The starting design is a nanobody modelled against helices, strands and loops of the leucyl/phenylalanyl-tRNA--protein transferase of a Rhodobiaceae bacterium.

Starting design: QVQLQESGGGLVQAGGSLRLSCAASGNTSNIYWSGWYRQAPGKEREFVASILRRGSTYYADSVKGRFTISRDNAKNTVYLQMNSLKPEDTAVYYCAVVIKDGNVIPNGFIYWGQGTQVTVSS

Target: MPSTPLHTHNTPLSSDIILNAYKIGLFPMADSYTSSTINWIEPKQRGIIDLKEFHIPKKMKSLMRKNKFTIKTNTSLKAVINLCASVDNRKTNTWINKDIINCYAELGRSNICHCIECWYNEDLVGGLYGITIGKAFFGESMFSLVDNASKIALLSLGIILIKYNFKFIDTQFITKHLTQFGAKEIDKEDYIKLLNISIKNHNNFFKLPTDMTSSDLLHEFNQIS

The two are predicted to dock like this:
């Protein structure tokens, strides 16, 4: 459950403000897609996937083997951001606005914001994006145009992050379906400790070879684990 | 621009059937994905079914075997046949389409219908 916002103000948003907020355990949340009001959230309980506890259920392994999704990284960030925003713009509780989206696009140009893409043939059918600071990945949003595409993107992200020695994925909040992948809530104090350790070493870049399938990534996971 | 008009919602007894329609108008030649989402009160919007331009269909586990998505290209209309309806299927159903912009998907273009209420009474 999100906590009460620490403060609300109409200060111009910048990529540096967002990055600095994440470094101290905050994240931004807009009142609506069109609102310029940003709430900085400090949750008492924070959702994470600790990559030491990352788990791919048997059903999802079967889907990753069967599906002919091609997994790509960082080839279509603007499309991923726009699809995530467009799918979410019908929620009663929209927390990403135009200003936040623009900041993430800028961070993409700085190689700080990254995306994972699921392609079926030549069609983008799912994906997610987030930012990296050191060995932490802060998940921002995901979308799915076919069943399970966003879940396969998330599992593919987990595999990639483990390969590059990342510590955790920040999910801000937890949902029931994320627990099957090893997601849990931790209290604020434990989150800050994990965050501080994870952001000390940064500047690692991750990149997939072109044309990897979800099956190829599952095979790599079995070799690493 | 694409505009979507949904129809076919309403009240039905459990075990009954409804057929939702989503008629697309405007610049429809670039649609590569059409689908249905639903949102029950107090819940997040969830995927129901989709159909790709090439005809591949996908269904959420909760509706497999009961719901069928289909498309009539001549009418630019997507249908959701809903059989064996349960009270848990009660939601606002939204159709959506995604288009490509030229050779690449540089910006995702998704268009949403207004939503149609489906209510399944026990």
């Amino acid at each position: 459950m999100p906590s009460t916002p620490l403060h609300t103000h109409n200060t111009p948003l910048s990529s540096d403000i967002i990055l600095n907020a994440y470094k101290i355990g905050l994240f931004p949340m807009a009142d609506s897609y069109t609102s310029s009001t940003i709430n900085w959230i400090e949750p008492k309980q924070r959702g994470i996937i600790d990559l030491k506890e990352f788990h791919i259920p048997k059903k999802m392994k079967s889907l990753m083997r069967k599906n002919k999704f091609t997994i790509k990284t960082n080839t279509s960030l603007k499309a991923v951001i726009n699809l995530c925003a467009s799918v979410d713009n019908r929620k009663t509780n929209t927390w990403i606005n135009k200003d936040i989206i623009n900041c993430y696009a800028e961070l993409g140009r700085s190689n700080i914001c990254h995306c994972i893409e699921c392609w079926y043939n030549e069609d983008l059918v799912g994906g997610l994006y987030g930012i990296t600071i050191g060995k932490a990945f802060f998940g921002e949003s995901m979308f799915s145009l076919v069943d399970n595409a966003s879940k396969i993107a998330l599992l593919s992200l987990g595999i990639i992050l483990i390969k590059y020695n990342f510590k955790f994925i920040d999910t801000q909040f937890i949902t029931k379906h994320l627990t099957q992948f090893g997601a849990k809530e931790i209290d604020k104090e434990d989150y800050i400790k994990l965050l501080n350790i994870s952001i000390k070493n940064h500047n690692n870049f991750f990149k997939l070879p072109t044309d990897m399938t979800s099956s190829d990534l599952l095979h790599e996971f079995n070799q690493i684990s | 621009q694409v505009q979507l008009q949904e129809s076919g919602g309403g009240l039905v007894q459990a075990g009954g059937s409804l057929r939702l329609s989503c008629a697309a108008s405007g610049n429809t030649s670039n649609i590569y994905w059409s689908g249905w989402y639903r949102q029950a009160p107090g819940k997040e919007r969830e995927f129901v079914a989709s159909i790709l331009r090439r005809g591949s269909t996908y269904y959420a586990d909760s509706v497999k075997g009961r719901f069928t998505i289909s498309r009539d290209n001549a009418k630019n209309t997507v249908y959701l046949q809903m059989n064996s309806l349960k009270p848990e299927d009660t939601a606002v159903y939204y159709c959506a389409v995604v288009i490509k912009d030229g050779n690449v998907i540089p910006n995702g273009f998704i268009y949403w219908g207004q939503g149609t209420q489906v209510t399944v009474s026990s």

Numbering is sequential along each chain, not an antibody scheme. The binder's CDR3 lies against a target helix carrying Ala79, Leu83, Ser86 and Val87. CDR1 and CDR2 meet strand residues Tyr120, Asp123 and Leu124 and, with the framework, the loop at Leu145 and Val146. All structures and outcomes here come from computation, not from measurement.

The first step is Tyr32His/Ile110Pro. Binder Tyr32 rests against target Asp123 and hydrogen-bonds to the Leu124 backbone, while Ile110 lies on target Ser86 and Val87. The pair is predicted to be very harmful, and no reliable pose emerges. Either substitution could be responsible.

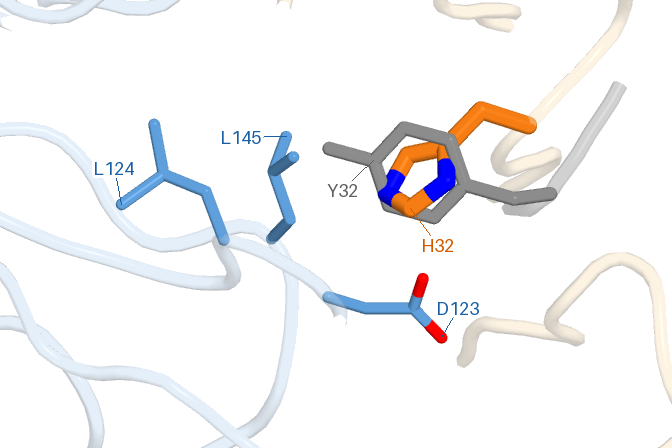
Tyr32His, with the old side chain gray, the new one orange, and target Asp123, Leu124 and Leu145 blue. In every panel, a dashed line is a polar contact in that particular model; only those that persist from model to model count as bonds in the text.

Ser50Trp replaces a CDR2 serine that hydrogen-bonds to the backbone of target Leu145. Computed binding goes down sharply. The variant cannot be placed with confidence, but an indole probably needs more room than this loop leaves.

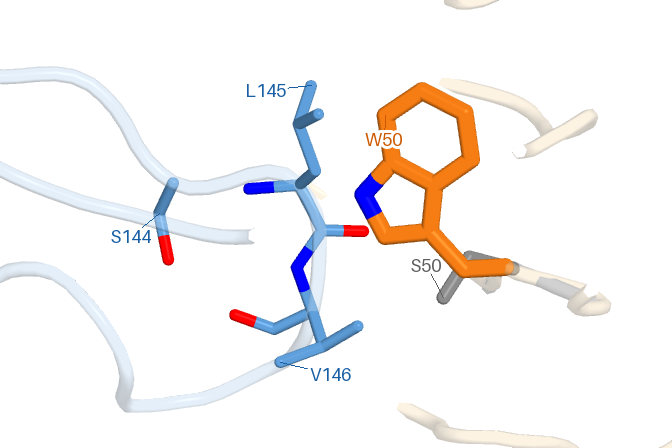
Ser50Trp laid onto the earlier pose, beside target Ser144, Leu145 and Val146.

Arg54His alters a CDR2 residue that only grazes target Asn121. It comes out far behind in the prediction, with no dependable pose. So faint a contact does not explain the loss.

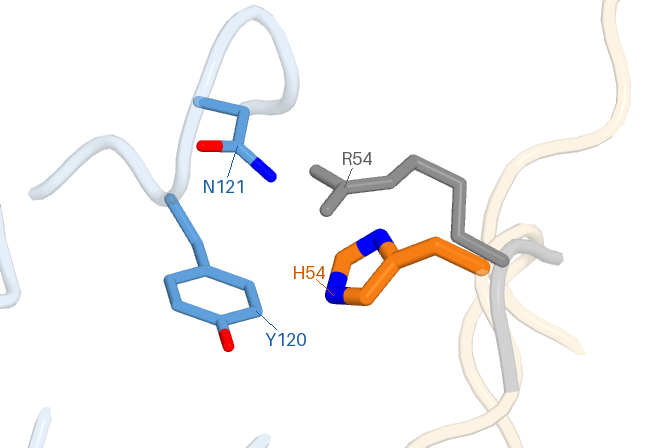
Arg54His with target Tyr120 and Asn121.

Leu52Phe/Gly108Asn changes a CDR2 leucine resting on target Tyr120 and a CDR3 glycine that brushes target Ala79 and Leu83. The modelled interface deteriorates greatly and the pose becomes uncertain. Both substitutions add bulk, so crowding at either site is possible.

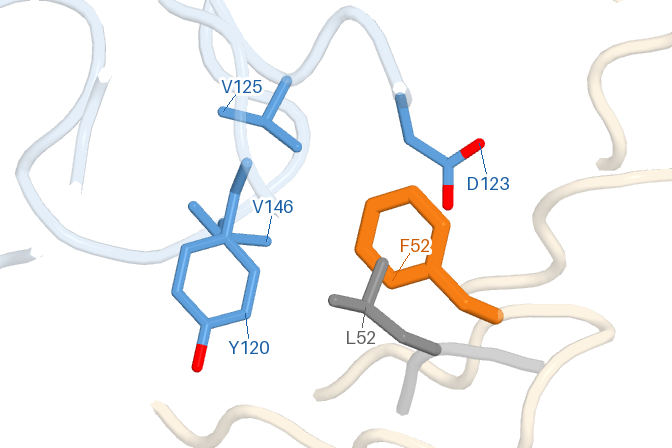
Leu52Phe with target Tyr120, Asp123, Val125 and Val146.

Ser50Met returns to the serine bonded to the target's Leu145 backbone. It is predicted to diminish binding severely, leaving no trustworthy pose. Flexible methionine fares like rigid tryptophan, which suggests that size is the problem.

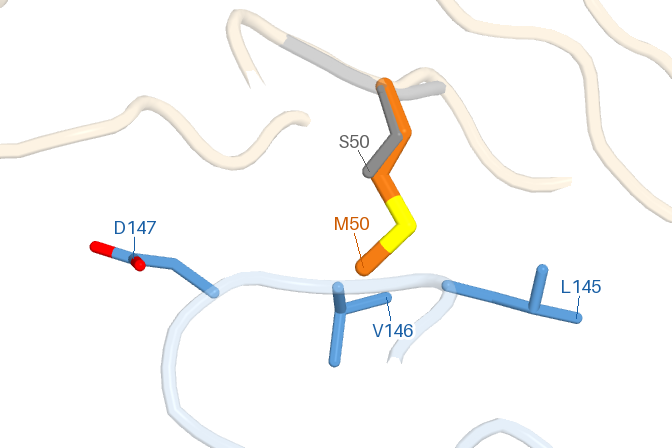
Ser50Met laid onto the earlier pose, beside target Leu145, Val146 and Asp147.

In CDR3, Val98Ile/Ile105Trp enlarges a valine lying against target Leu83 and Leu145 and an isoleucine lying against target Ala79. The pair comes out behind in the prediction. Its contacts are uncertain, and the two effects cannot be separated here.

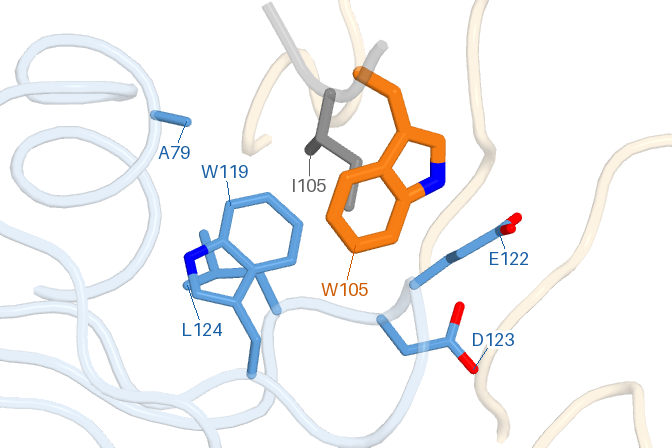
Ile105Trp with target Ala79, Trp119, Glu122, Asp123 and Leu124.

Ile110Asp puts a carboxylate where the binder meets target Ser86 and Val87. Computed binding goes down steeply, and no clear pose is found. Partly burying a charge beside the valine is a plausible cost.

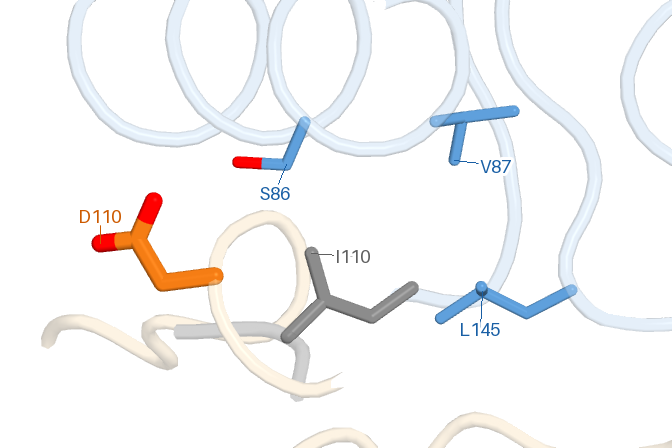
Ile110Asp laid onto the earlier pose, beside target Ser86, Val87 and Leu145.

Ile105Phe changes only the residue resting on target Ala79. It is predicted to be harmful, with the binder's placement unresolved. Together with the tryptophan variant, this suggests that aromatic bulk fits poorly here.

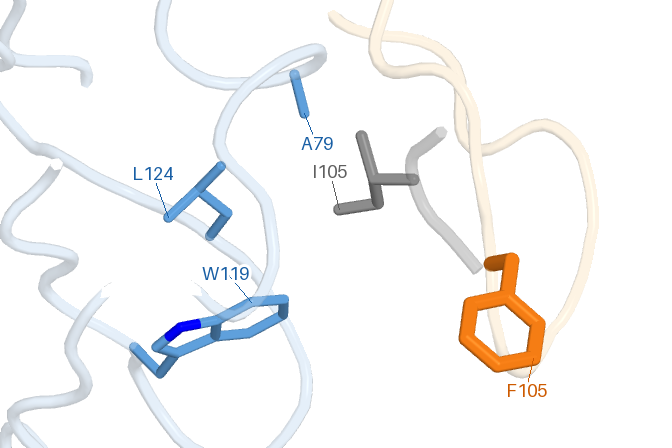
Ile105Phe laid onto the earlier pose, beside target Ala79, Trp119 and Leu124.

Pro106Tyr replaces the neighbouring proline, which skims target Ala79. The modelled interface deteriorates. No reliable contacts show why, though the proline may help shape CDR3.

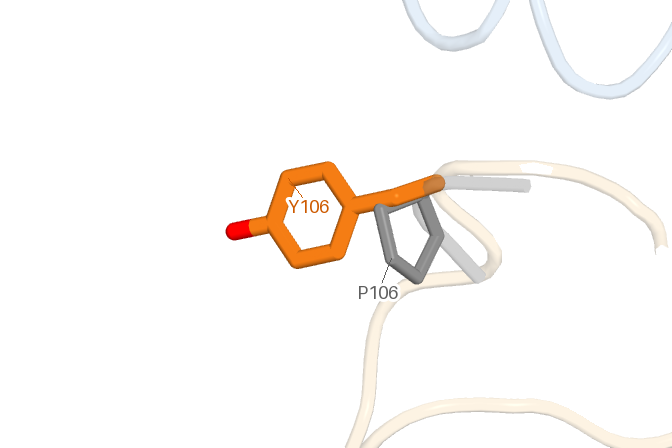
Pro106Tyr, with no target residue near enough to draw.

Tyr32Leu swaps the CDR1 tyrosine that lies on target Asp123 and bonds to the Leu124 backbone. The variant comes out far behind in the prediction and lacks a settled pose. Leucine has neither ring nor hydroxyl, so one or both probably matter.

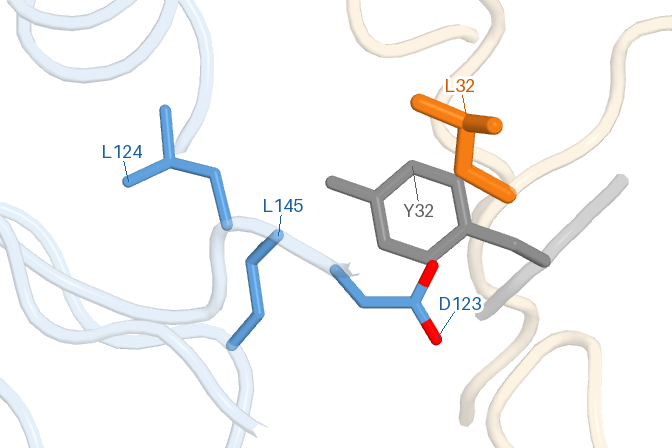
Tyr32Leu with target Asp123, Leu124 and Leu145.

Ile105Pro, still made on the starting sequence, revisits the isoleucine on target Ala79. It is predicted to boost binding and gives the new working design. Proline only brushes target Lys78, so the gain may come from a stiffer loop or reduced bulk.

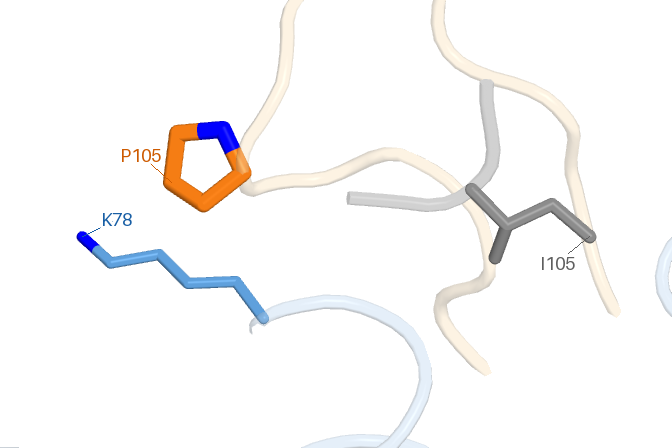
Ile105Pro near target Lys78, with the old binder laid onto the new pose.

Gly108Ala adds a methyl group where the binder scarcely reaches target Ala79 and Leu83. Computed binding goes up, and the substitution is kept. Alanine now sits against Leu83, probably filling a small hydrophobic gap on the helix.

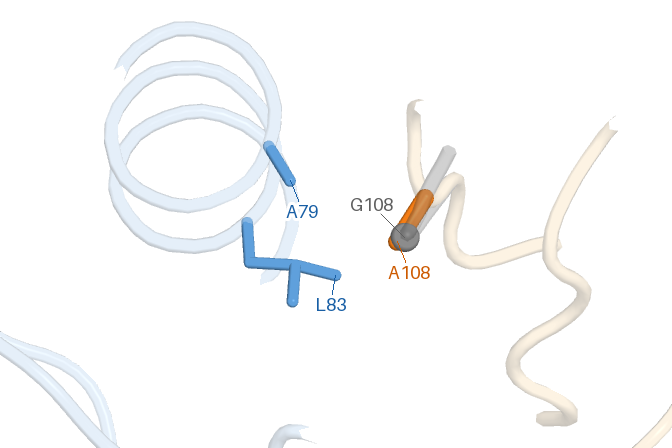
Gly108Ala with target Ala79 and Leu83.

Leu52Thr changes a leucine that, in the working design, contacts both target Tyr120 and Val146. It is predicted to diminish binding and is dropped. Threonine holds no steady contact, although binder Arg54 settles against target Asn121. The shorter, more polar side chain seems unable to span the hydrophobic patch.

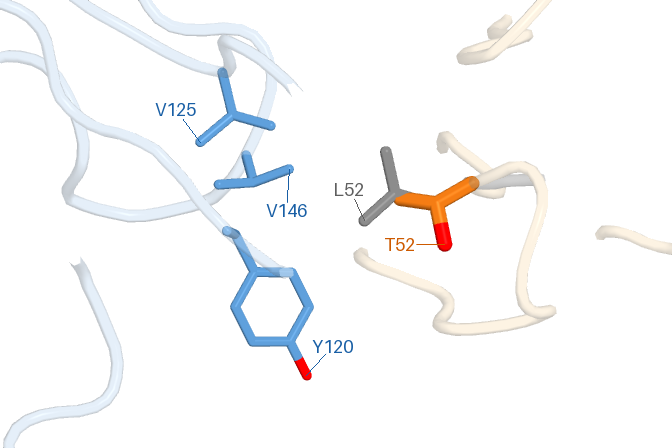
Leu52Thr with target Tyr120, Val125 and Val146.

Ser56Asn/Ile110Ala alters a CDR2 serine that grazes target Tyr120 and the isoleucine now resting on target Ser86. The modelled interface improves, and both join the working design. Asn56 lies against Tyr120 and hydrogen-bonds to it, while Ala110 contacts Ser86 and Val87 and bonds to Ser86 through its own backbone. Binder Arg54 and Phe109 also gain contact with target Asn121 and Asn82, respectively. The smaller alanine may let CDR3 approach the helix, but neither substitution can be credited alone.

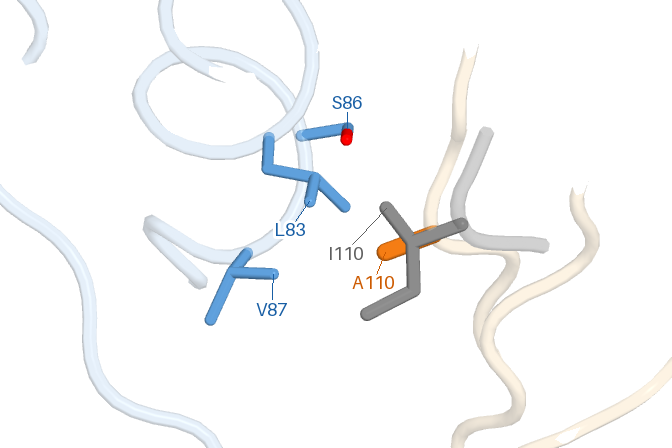
Ile110Ala with target Leu83, Ser86 and Val87.

Asn107Asp adds a charge to a CDR3 residue that touches target Lys78 and hydrogen-bonds to Asn82 and the Ala79 backbone. It is predicted to be harmless but brings no clear gain, so asparagine stays. Aspartate forms a salt bridge with Lys78 and keeps the Asn82 bond but loses the one to Ala79, perhaps an even trade.

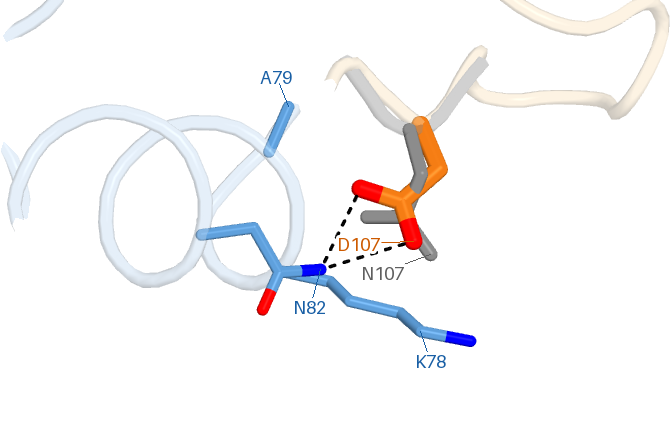
Asn107Asp with target Lys78, Ala79 and Asn82.

Ser50Gly/Tyr58Phe trims two CDR2 residues: the serine, by now only skimming target Leu145, and a tyrosine resting on target Val146. The pair is predicted to be helpful and is kept. Gly50 makes no steady contact, while Phe58 reaches both Tyr120 and Val146. Binder Trp33 and Phe47 gain contact with Val146, and Tyr37 gains a hydrogen bond to the Leu145 backbone as Trp33 loses its own. Binder Leu52 lets go of Val146, and Arg54 of Asn121. The freed space may let the target loop settle among the aromatic rings, though each substitution's share is unknown.

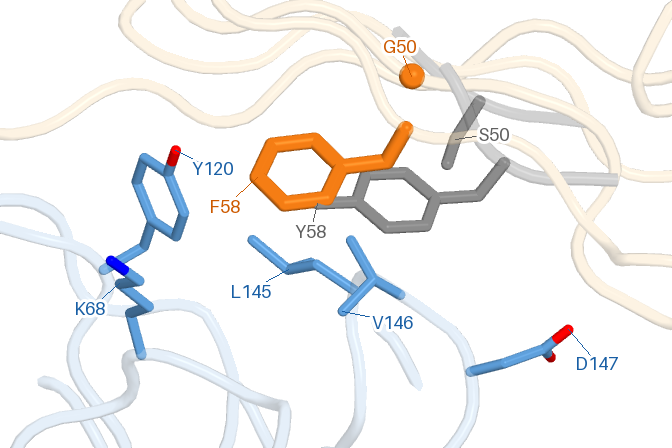
Ser50Gly/Tyr58Phe with target Lys68, Tyr120, Leu145, Val146 and Asp147.

The best design carries Ser50Gly/Ser56Asn/Tyr58Phe/Ile105Pro/Gly108Ala/Ile110Ala and comes out far ahead of the start in the prediction, with a confidently modelled interface.

Final design: QVQLQESGGGLVQAGGSLRLSCAASGNTSNIYWSGWYRQAPGKEREFVAGILRRGNTFYADSVKGRFTISRDNAKNTVYLQMNSLKPEDTAVYYCAVVIKDGNVPPNAFAYWGQGTQVTVSS

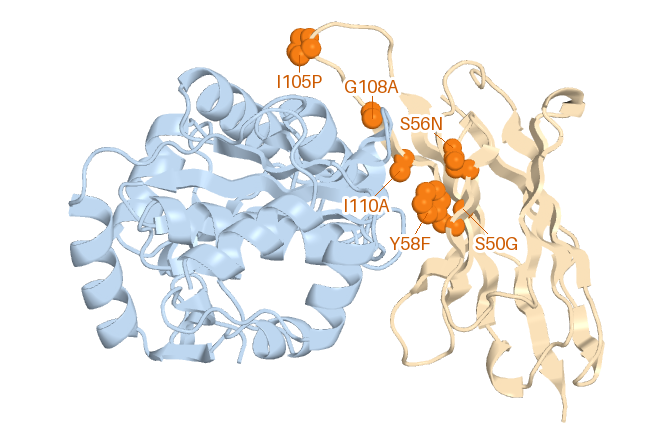
The final complex, with the target pale blue, the binder pale orange and the changed side chains as orange spheres.

Along the target helix, the predictions favor compact CDR3 residues: proline at binder position 105, alanine at 108 against Leu83, and alanine at 110 against Ser86 and Val87, the last tested only alongside Asn56. Binder Pro106 is best retained, and position 107 accepts asparagine or aspartate beside target Lys78 and Asn82. Binder Val98 and Trp112 complete this face.

On the target's strands and loop, the predictions favor aromatic and hydrophobic side chains: Tyr32 at target Asp123 and Leu124, Leu52 on Tyr120, and Trp33, Phe47 and Phe58 around Val146, with a very small residue at binder position 50. Asn56 also covers Tyr120, and Arg54, which ends in a salt bridge with target Asp123, is worth keeping. The predictions disfavor bulk at 50, aromatics at 105 or 106, aspartate at 110, and replacing Tyr32 or Leu52 with shorter side chains.